A binder for this site on a putative quinol monooxygenase from Plasticicumulans sp. has to grip helices rich in alanine, whose methyl groups offer little to wrap around. Aromatic rings supply broader nonpolar surfaces, while the polar and charged groups among them need either water or a hydrogen-bonding partner.

Target sequence: MLTVIARIEARPEFAACLKQAMLALLAPTRAEPGCLAYELLESSDDPALIFFHERWADRDALEAHWQSAHLLAYRDATKGWIDRRELTVLRPVEP

Starting nanobody (VHH): QVQLQESGGGLVQAGGSLRLSCAASGRISSIYPSGWYRQAPGKERELVATITSSGNTGYADSVRGRFTIARDNAKNTVYLQMNSLNPEDTAVYYCNALVILEDGALLGAYWGQGTQVTVSS

The predicted pose of the binder on its target:
Amino acid sequence: MLTVIARIEARPEFAACLKQAMLALLAPTRAEPGCLAYELLESSDDPALIFFHERWADRDALEAHWQSAHLLAYRDATKGWIDRRELTVLRPVEP
Amino acid sequence: QVQLQESGGGLVQAGGSLRLSCAASGRISSIYPSGWYRQAPGKERELVATITSSGNTGYADSVRGRFTIARDNAKNTVYLQMNSLNPEDTAVYYCNALVILEDGALLGAYWGQGTQVTVSS
Repeated sequence: MLTVIARIEARPEFAACLKQAMLALLAPTRAEPGCLAYELLESSDDPALIFFHERWADRDALEAHWQSAHLLAYRDATKGWIDRRELTVLRPVEP
Repeated sequence: QVQLQESGGGLVQAGGSLRLSCAASGRISSIYPSGWYRQAPGKERELVATITSSGNTGYADSVRGRFTIARDNAKNTVYLQMNSLNPEDTAVYYCNALVILEDGALLGAYWGQGTQVTVSS
């Protein structure tokens, strides 16, 4: 089981449109095999700072997601709307 | 199955105005967000303006105050009103949209073929 945190800094003037495009990813991503959770979050203080919080069954499911038609279409359509994106793949700390 | 068609480009003198349209056709549930981009000769395509389904807009600094993006949901059409045009606005203008199909399951990105805007001094 993997947790992914994607941190996205939108260009501020395009943040509203970017979030609408991100909302459009939720349904098709949640329907993917191995998607356990897929949440869109924004900073309470900065509307241009946006996060995806994700849980995936395994690495194969996550890699299939990265090649999905809906994610690739989203990236193509929103090119130029984002200043910075950072993705961190995480696993639980074992006791 | 989804097509975007731009119209309204042409030749205009500096200080003039043009209105571009981007009409979407096909089996679609929603066309949003939408954006306009432009590409001048020898330059990379750049973002000009965006609009959400609820009408929230964003503009590049170079066009803020001169260009207005708007939408008509009943016609699945997005417009770009361009006022106070100058020669640096000369470019091919492209629209795009993210499209959700009627069943809500598929997300597609679509681009128009482009419309030429030429601003003469």

Every structure and outcome here was computed, and none was measured in an experiment. Numbering is sequential along each chain and follows no antibody scheme. Each trial edited the best binder so far, called the incumbent, and was compared with it.

## Trial 1: position 107

L to Q at position 107, in CDR3, was computed to be strongly unfavorable. The leucine had rested against target A24, and with glutamine no reliable binding arrangement was predicted. A polar amide is plausibly a poor substitute for hydrocarbon beside an alanine methyl group.

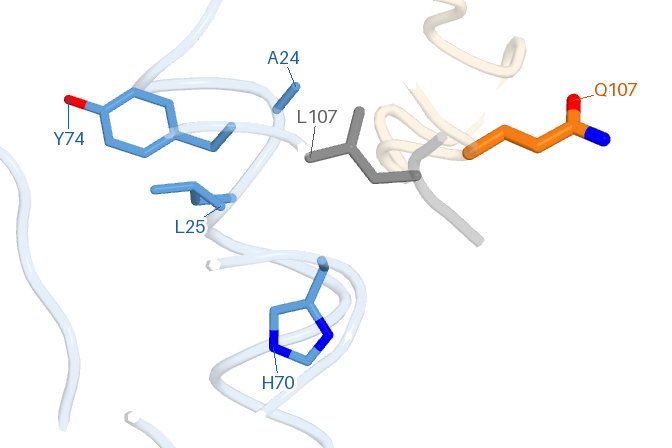
L to Q at position 107, with the old side chain in gray, the new one in orange, and target A24, L25, H70 and Y74 in blue. Each close-up shows one of several predicted models, with close polar atoms joined by dashes; some don't hold up in repeat predictions, and the text doesn't count them.

## Trial 2: position 58

G to S at position 58, in CDR2, was expected to hurt badly. The glycine had only grazed target E13 and F14, and the variant could not be placed with confidence. Glycine may matter here for the space it leaves or the backbone shapes it allows.

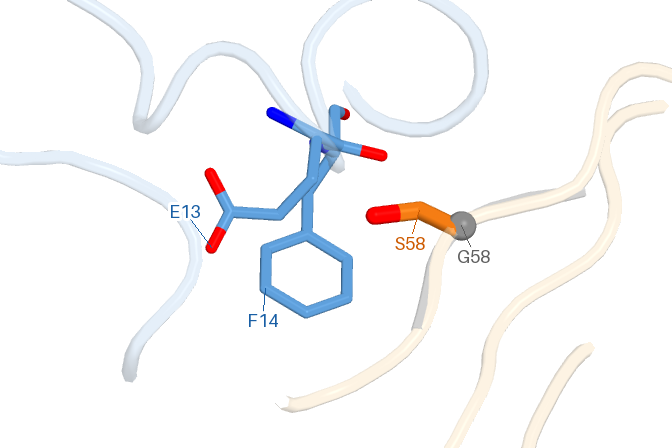
G to S at position 58 near target E13 and F14, with the variant laid onto the earlier design's pose.

## Trial 3: position 53

S to Q at position 53, in CDR2, was computed to be unfavorable. The serine had hydrogen-bonded to target Q20 through backbone and side chain, whereas the longer glutamine hardly met it. That loss probably outweighed new packing between binder L98 and target A73.

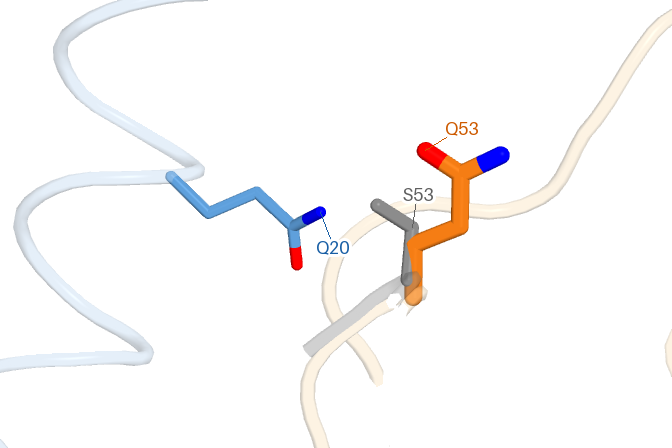
S to Q at position 53, beside target Q20.

## Trial 4: position 109

A to S at position 109, in CDR3, was computed to be favorable, and the variant became the incumbent. Alanine had touched target A73. Serine kept that contact, reached target D76 and A77, and hydrogen-bonded to D76. Elsewhere, binder L98 gained packing on A73, while binder N96 lost its hydrogen bond to the A77 backbone. A small hydroxyl donor suits a carboxylate, which likely explains the gain.

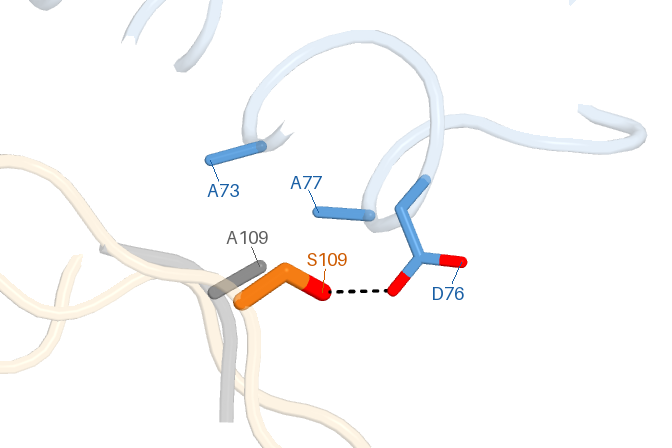
A to S at position 109, with target A73, D76 and A77.

## Trial 5: position 51

I to H at position 51, in CDR2, was expected to hurt greatly. The isoleucine had scarcely reached target C17, so its contacts do not explain why the variant lacked a dependable pose. Histidine may have disturbed the nanobody's own packing.

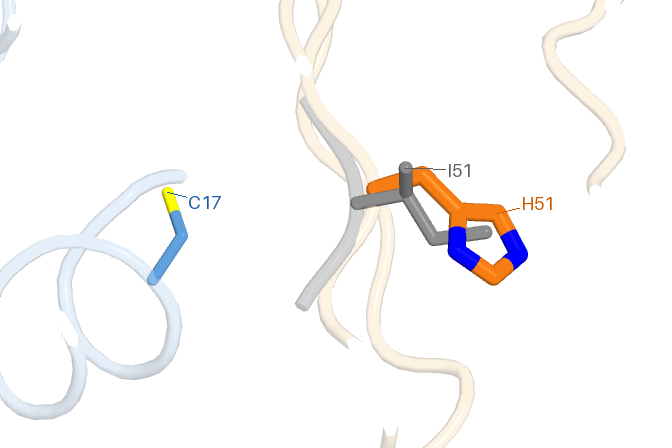
I to H at position 51, near target C17.

## Trial 6: position 33

P to V at position 33, in CDR1, was computed to be strongly favorable and was carried forward. Proline had lain against target C17, Q20, A21 and W81, and valine kept only A21 and W81. Binder Y32 gained a hydrogen bond to the Q20 backbone, and binder L98 reached target Y74. Meanwhile, binder T52 left target A16, and binder S53 lost its hydrogen bonds to Q20. Removing the proline ring may have let the loop and its neighbors settle better, while valine preserved the nonpolar contact.

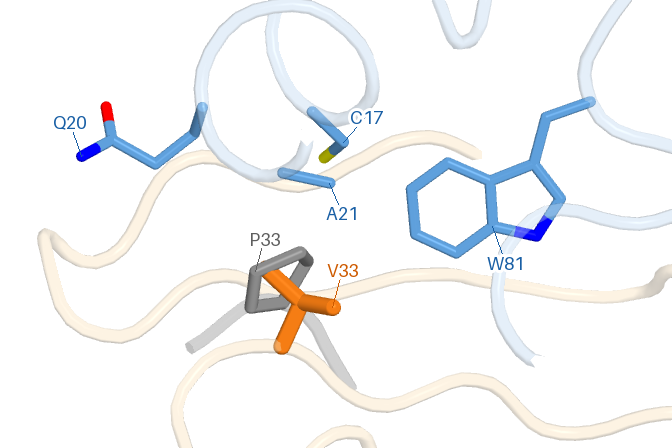
P to V at position 33, with target C17, Q20, A21 and W81.

## Trial 7: position 58

G to A at position 58 was expected to hurt. Glycine had brushed target E13, F14 and C17, and alanine packed against F14. The added contact does not account for the decline, but as with serine, the position seemed to prefer having no side chain.

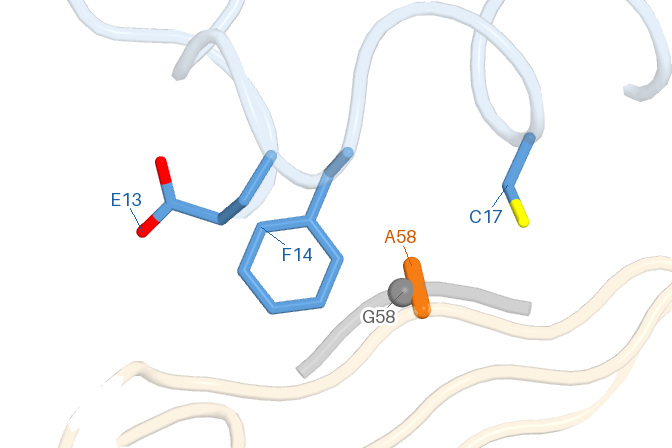
G to A at position 58, near target E13, F14 and C17.

## Trial 8: positions 34 and 98

S to Y at position 34, in CDR1, and L to P at position 98, in CDR3, were together computed to be highly unfavorable. The serine had just skimmed target W81, while the leucine had covered target A73, Y74 and A77. No trustworthy complex emerged. Tyrosine could have crowded the interface, or proline could have distorted the backbone, but the effects were not separated.

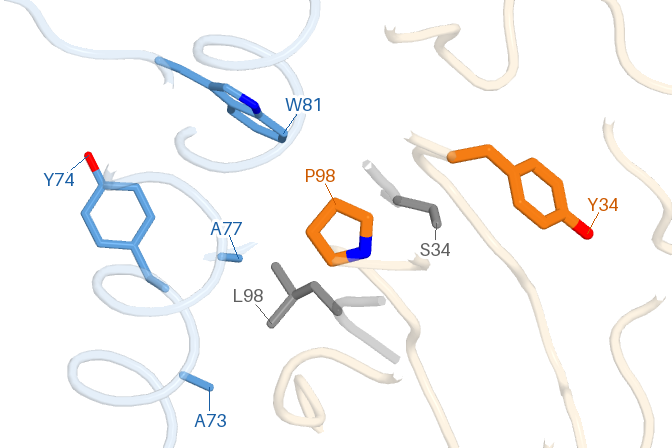
S to Y at position 34 and L to P at position 98, with target A73, Y74, A77 and W81.

## Trial 9: position 109

S to R at position 109 was expected to hurt severely. Serine had packed against target A73 and D76 and hydrogen-bonded to the latter, whereas the arginine variant had no convincing placement. Although arginine can pair with aspartate, it was probably too large for this spot.

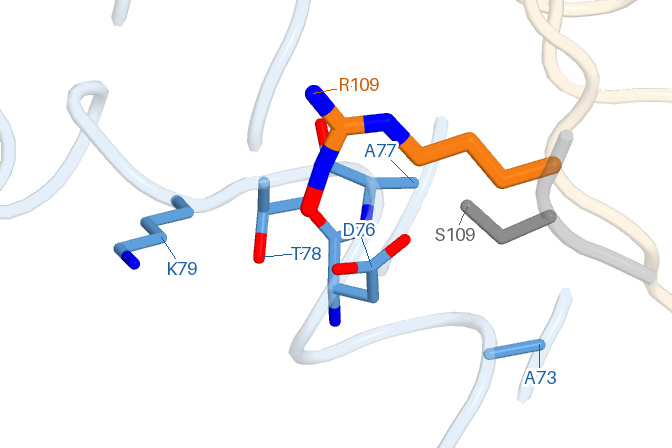
S to R at position 109, with target A73, D76, A77, T78 and K79.

## Trial 10: positions 52 and 96

T to L at position 52, in CDR2, with N to F at position 96, in CDR3, was computed to be very unfavorable. Leucine retained threonine's contacts with target C17 and Q20, while phenylalanine met target W81 in place of A77. Binder S109 gained a hydrogen bond to the target A73 backbone and binder W111 packed against target D76, but binder L98 lost target Y74. Extra bulk at either position may have shifted the fit.

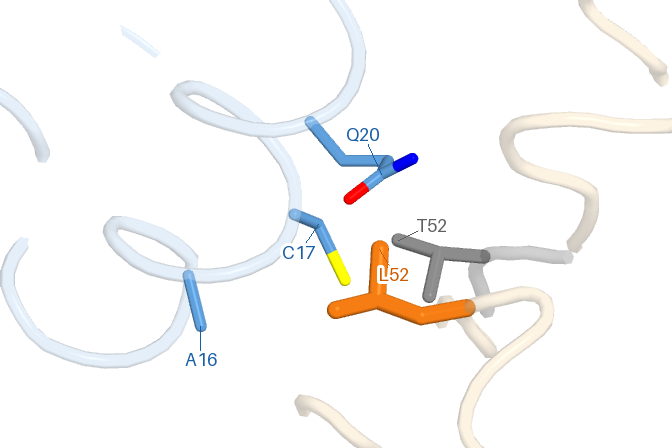
T to L at position 52, with target A16, C17 and Q20.

## Trial 11: positions 32 and 52

Y to I at position 32, in CDR1, and T to S at position 52 were jointly expected to help, and both entered the incumbent. Tyrosine had contacted target Q20, A21 and A24 and hydrogen-bonded to the Q20 backbone. Isoleucine kept only A24, serine preserved the packing on target C17 and Q20, and binder L98 gained A21. Smaller side chains perhaps allowed closer seating, though neither edit can be credited alone.

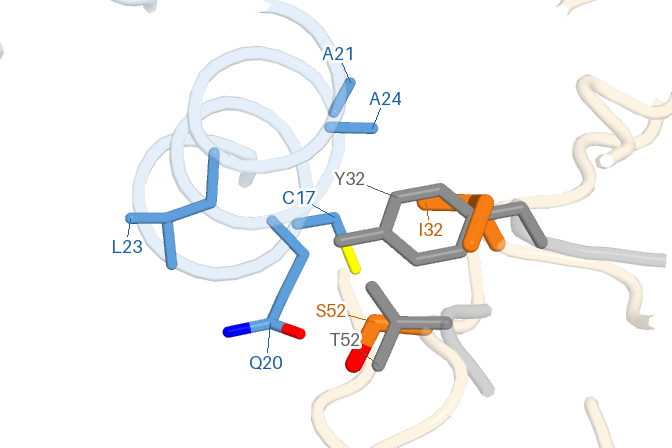
Y to I at position 32 and T to S at position 52, with target C17, Q20, A21, L23 and A24.

## Trial 12: positions 56 and 109

N to L at position 56, in CDR2, with S to D at position 109, was computed to be strongly unfavorable. Leucine kept asparagine's contact with target A16 and added Q20. Aspartate replaced the hydrogen bond to target D76 with a close approach of negative charges. Binder S52 also lost target C17, and binder N96 lost target A77. Repulsion is a plausible cause, although the aspartate was not tested alone.

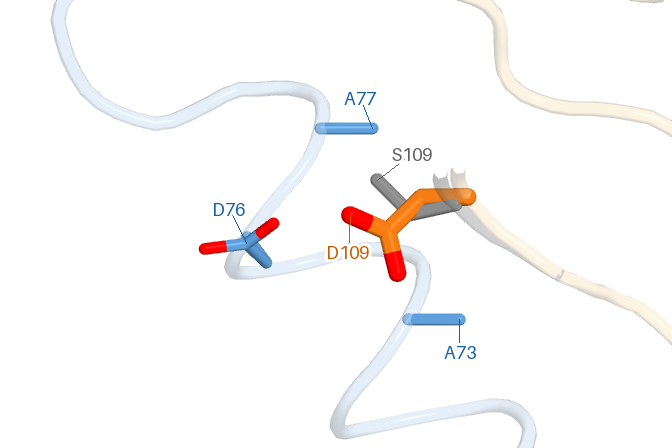
S to D at position 109, with target A73, D76 and A77.

## Trial 13: position 96

N to W at position 96 was expected to hurt greatly. Tryptophan retained the contact with target A77 and added W81, and binder V33 reached target C17. However, binder L98 lost target Y74, as it had in the variant carrying F96. A large ring here may prop the neighboring surfaces apart.

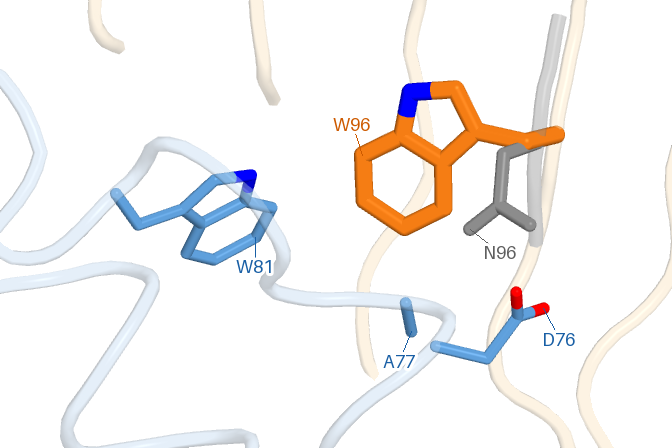
N to W at position 96, with target D76, A77 and W81.

## Trial 14: position 98

L to F at position 98 was computed to be roughly neutral, so leucine stayed. Both side chains lay against target A21, A73, Y74 and A77, and binder S109 picked up A77 in the variant. Either hydrophobic shape apparently covered this patch adequately.

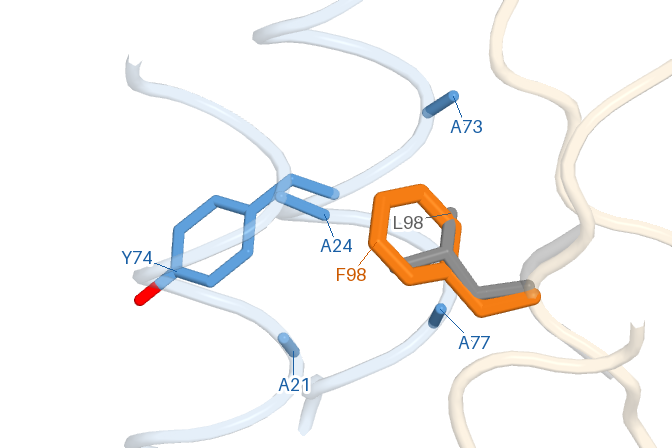
L to F at position 98, with target A21, A24, A73, Y74 and A77.

## Trial 15: position 59

Y to T at position 59, in CDR2, was expected to make little difference and was not adopted. Both residues had only marginal contact with target E13 and F14, consistent with a peripheral role.

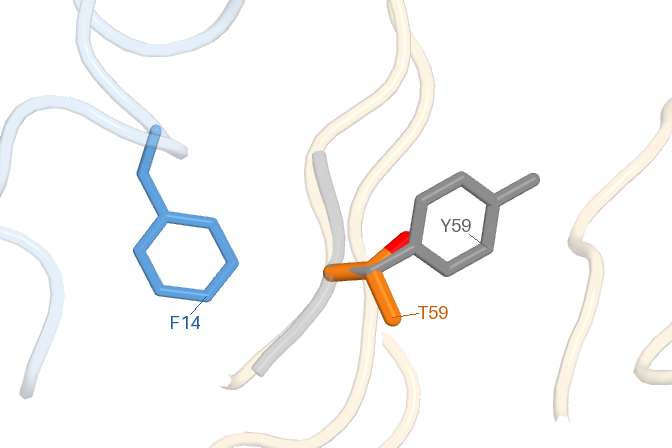
Y to T at position 59, near target F14.

## Trial 16: positions 32 and 56

I to V at position 32 and N to D at position 56 were together computed to be about neutral, leaving the incumbent unchanged. Valine still met target A24 and aspartate still met target A16, suggesting that the pair preserved the local fit.

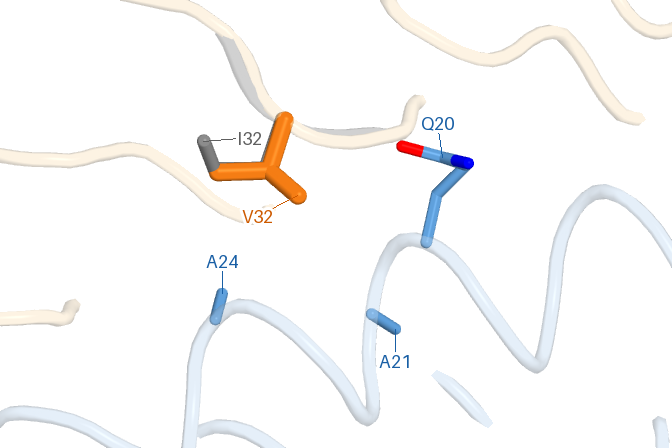
I to V at position 32, with target Q20, A21 and A24.

## Trial 17: positions 57 and 58

T to Q at position 57 and G to Y at position 58, both in CDR2, were expected to hurt badly. Position 57 remained at the fringe of target C17, while tyrosine pressed against target E13 and F14, which glycine had only grazed. Binder I32, S53 and S54 gained interactions with target Q20, but binder Y37 lost its hydrogen bonds to target W81 and the backbone of A77 and K79. The new ring may have tilted the binder, in keeping with the other replacements of G58, though the glutamine could also have contributed.

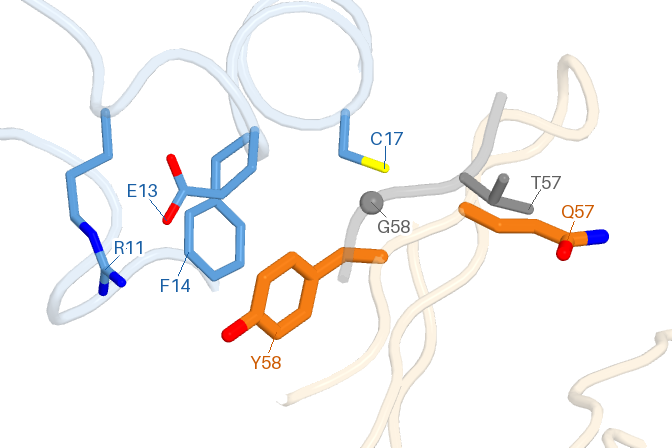
T to Q at position 57 and G to Y at position 58, with target R11, E13, F14 and C17.

## What the target asks of a binder

The best design came from trial 11 and carried Y to I at position 32, P to V at position 33, T to S at position 52 and A to S at position 109. It was computed to be far more favorable than the start, with a confidently predicted interface.

Final sequence: QVQLQESGGGLVQAGGSLRLSCAASGRISSIIVSGWYRQAPGKERELVATISSSGNTGYADSVRGRFTIARDNAKNTVYLQMNSLNPEDTAVYYCNALVILEDGALLGSYWGQGTQVTVSS

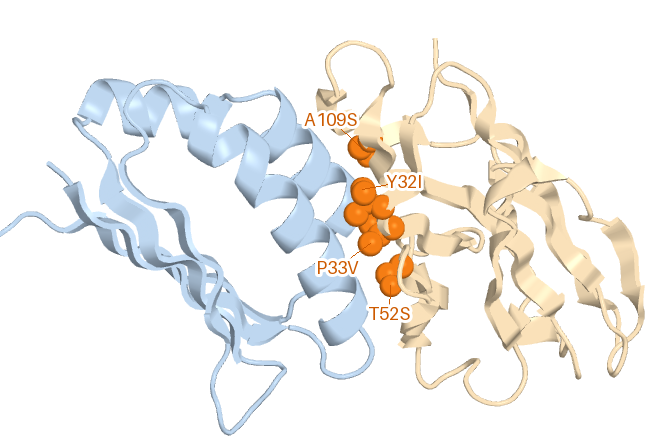
The final complex, with the target in pale blue, the binder in pale orange and the side chains that differ from the start as orange spheres.

The predictions favored nonpolar cover for the target's helices: V33 on target A21 and W81, leucine or phenylalanine at 98 across target A21, A73, Y74 and A77, and L107 with isoleucine or valine at 32 on target A24. Binder L47 and T50 covered target F14 and W81, and framework Y37 and W111 supplied hydrogen bonds, although these four positions were never edited.

Elsewhere the predictions favored small residues: serine at 109 as a donor to target D76, glycine at 58 and, as part of a paired edit, serine at 52. They argued against large rings at 96, glutamine at 53 or 107 and histidine at 51. Arginine at 109 was also disfavored, as were aspartate there and proline at 98, the last two only in paired edits. Overall, a compact and chemically matched fit appeared to matter more than added contact.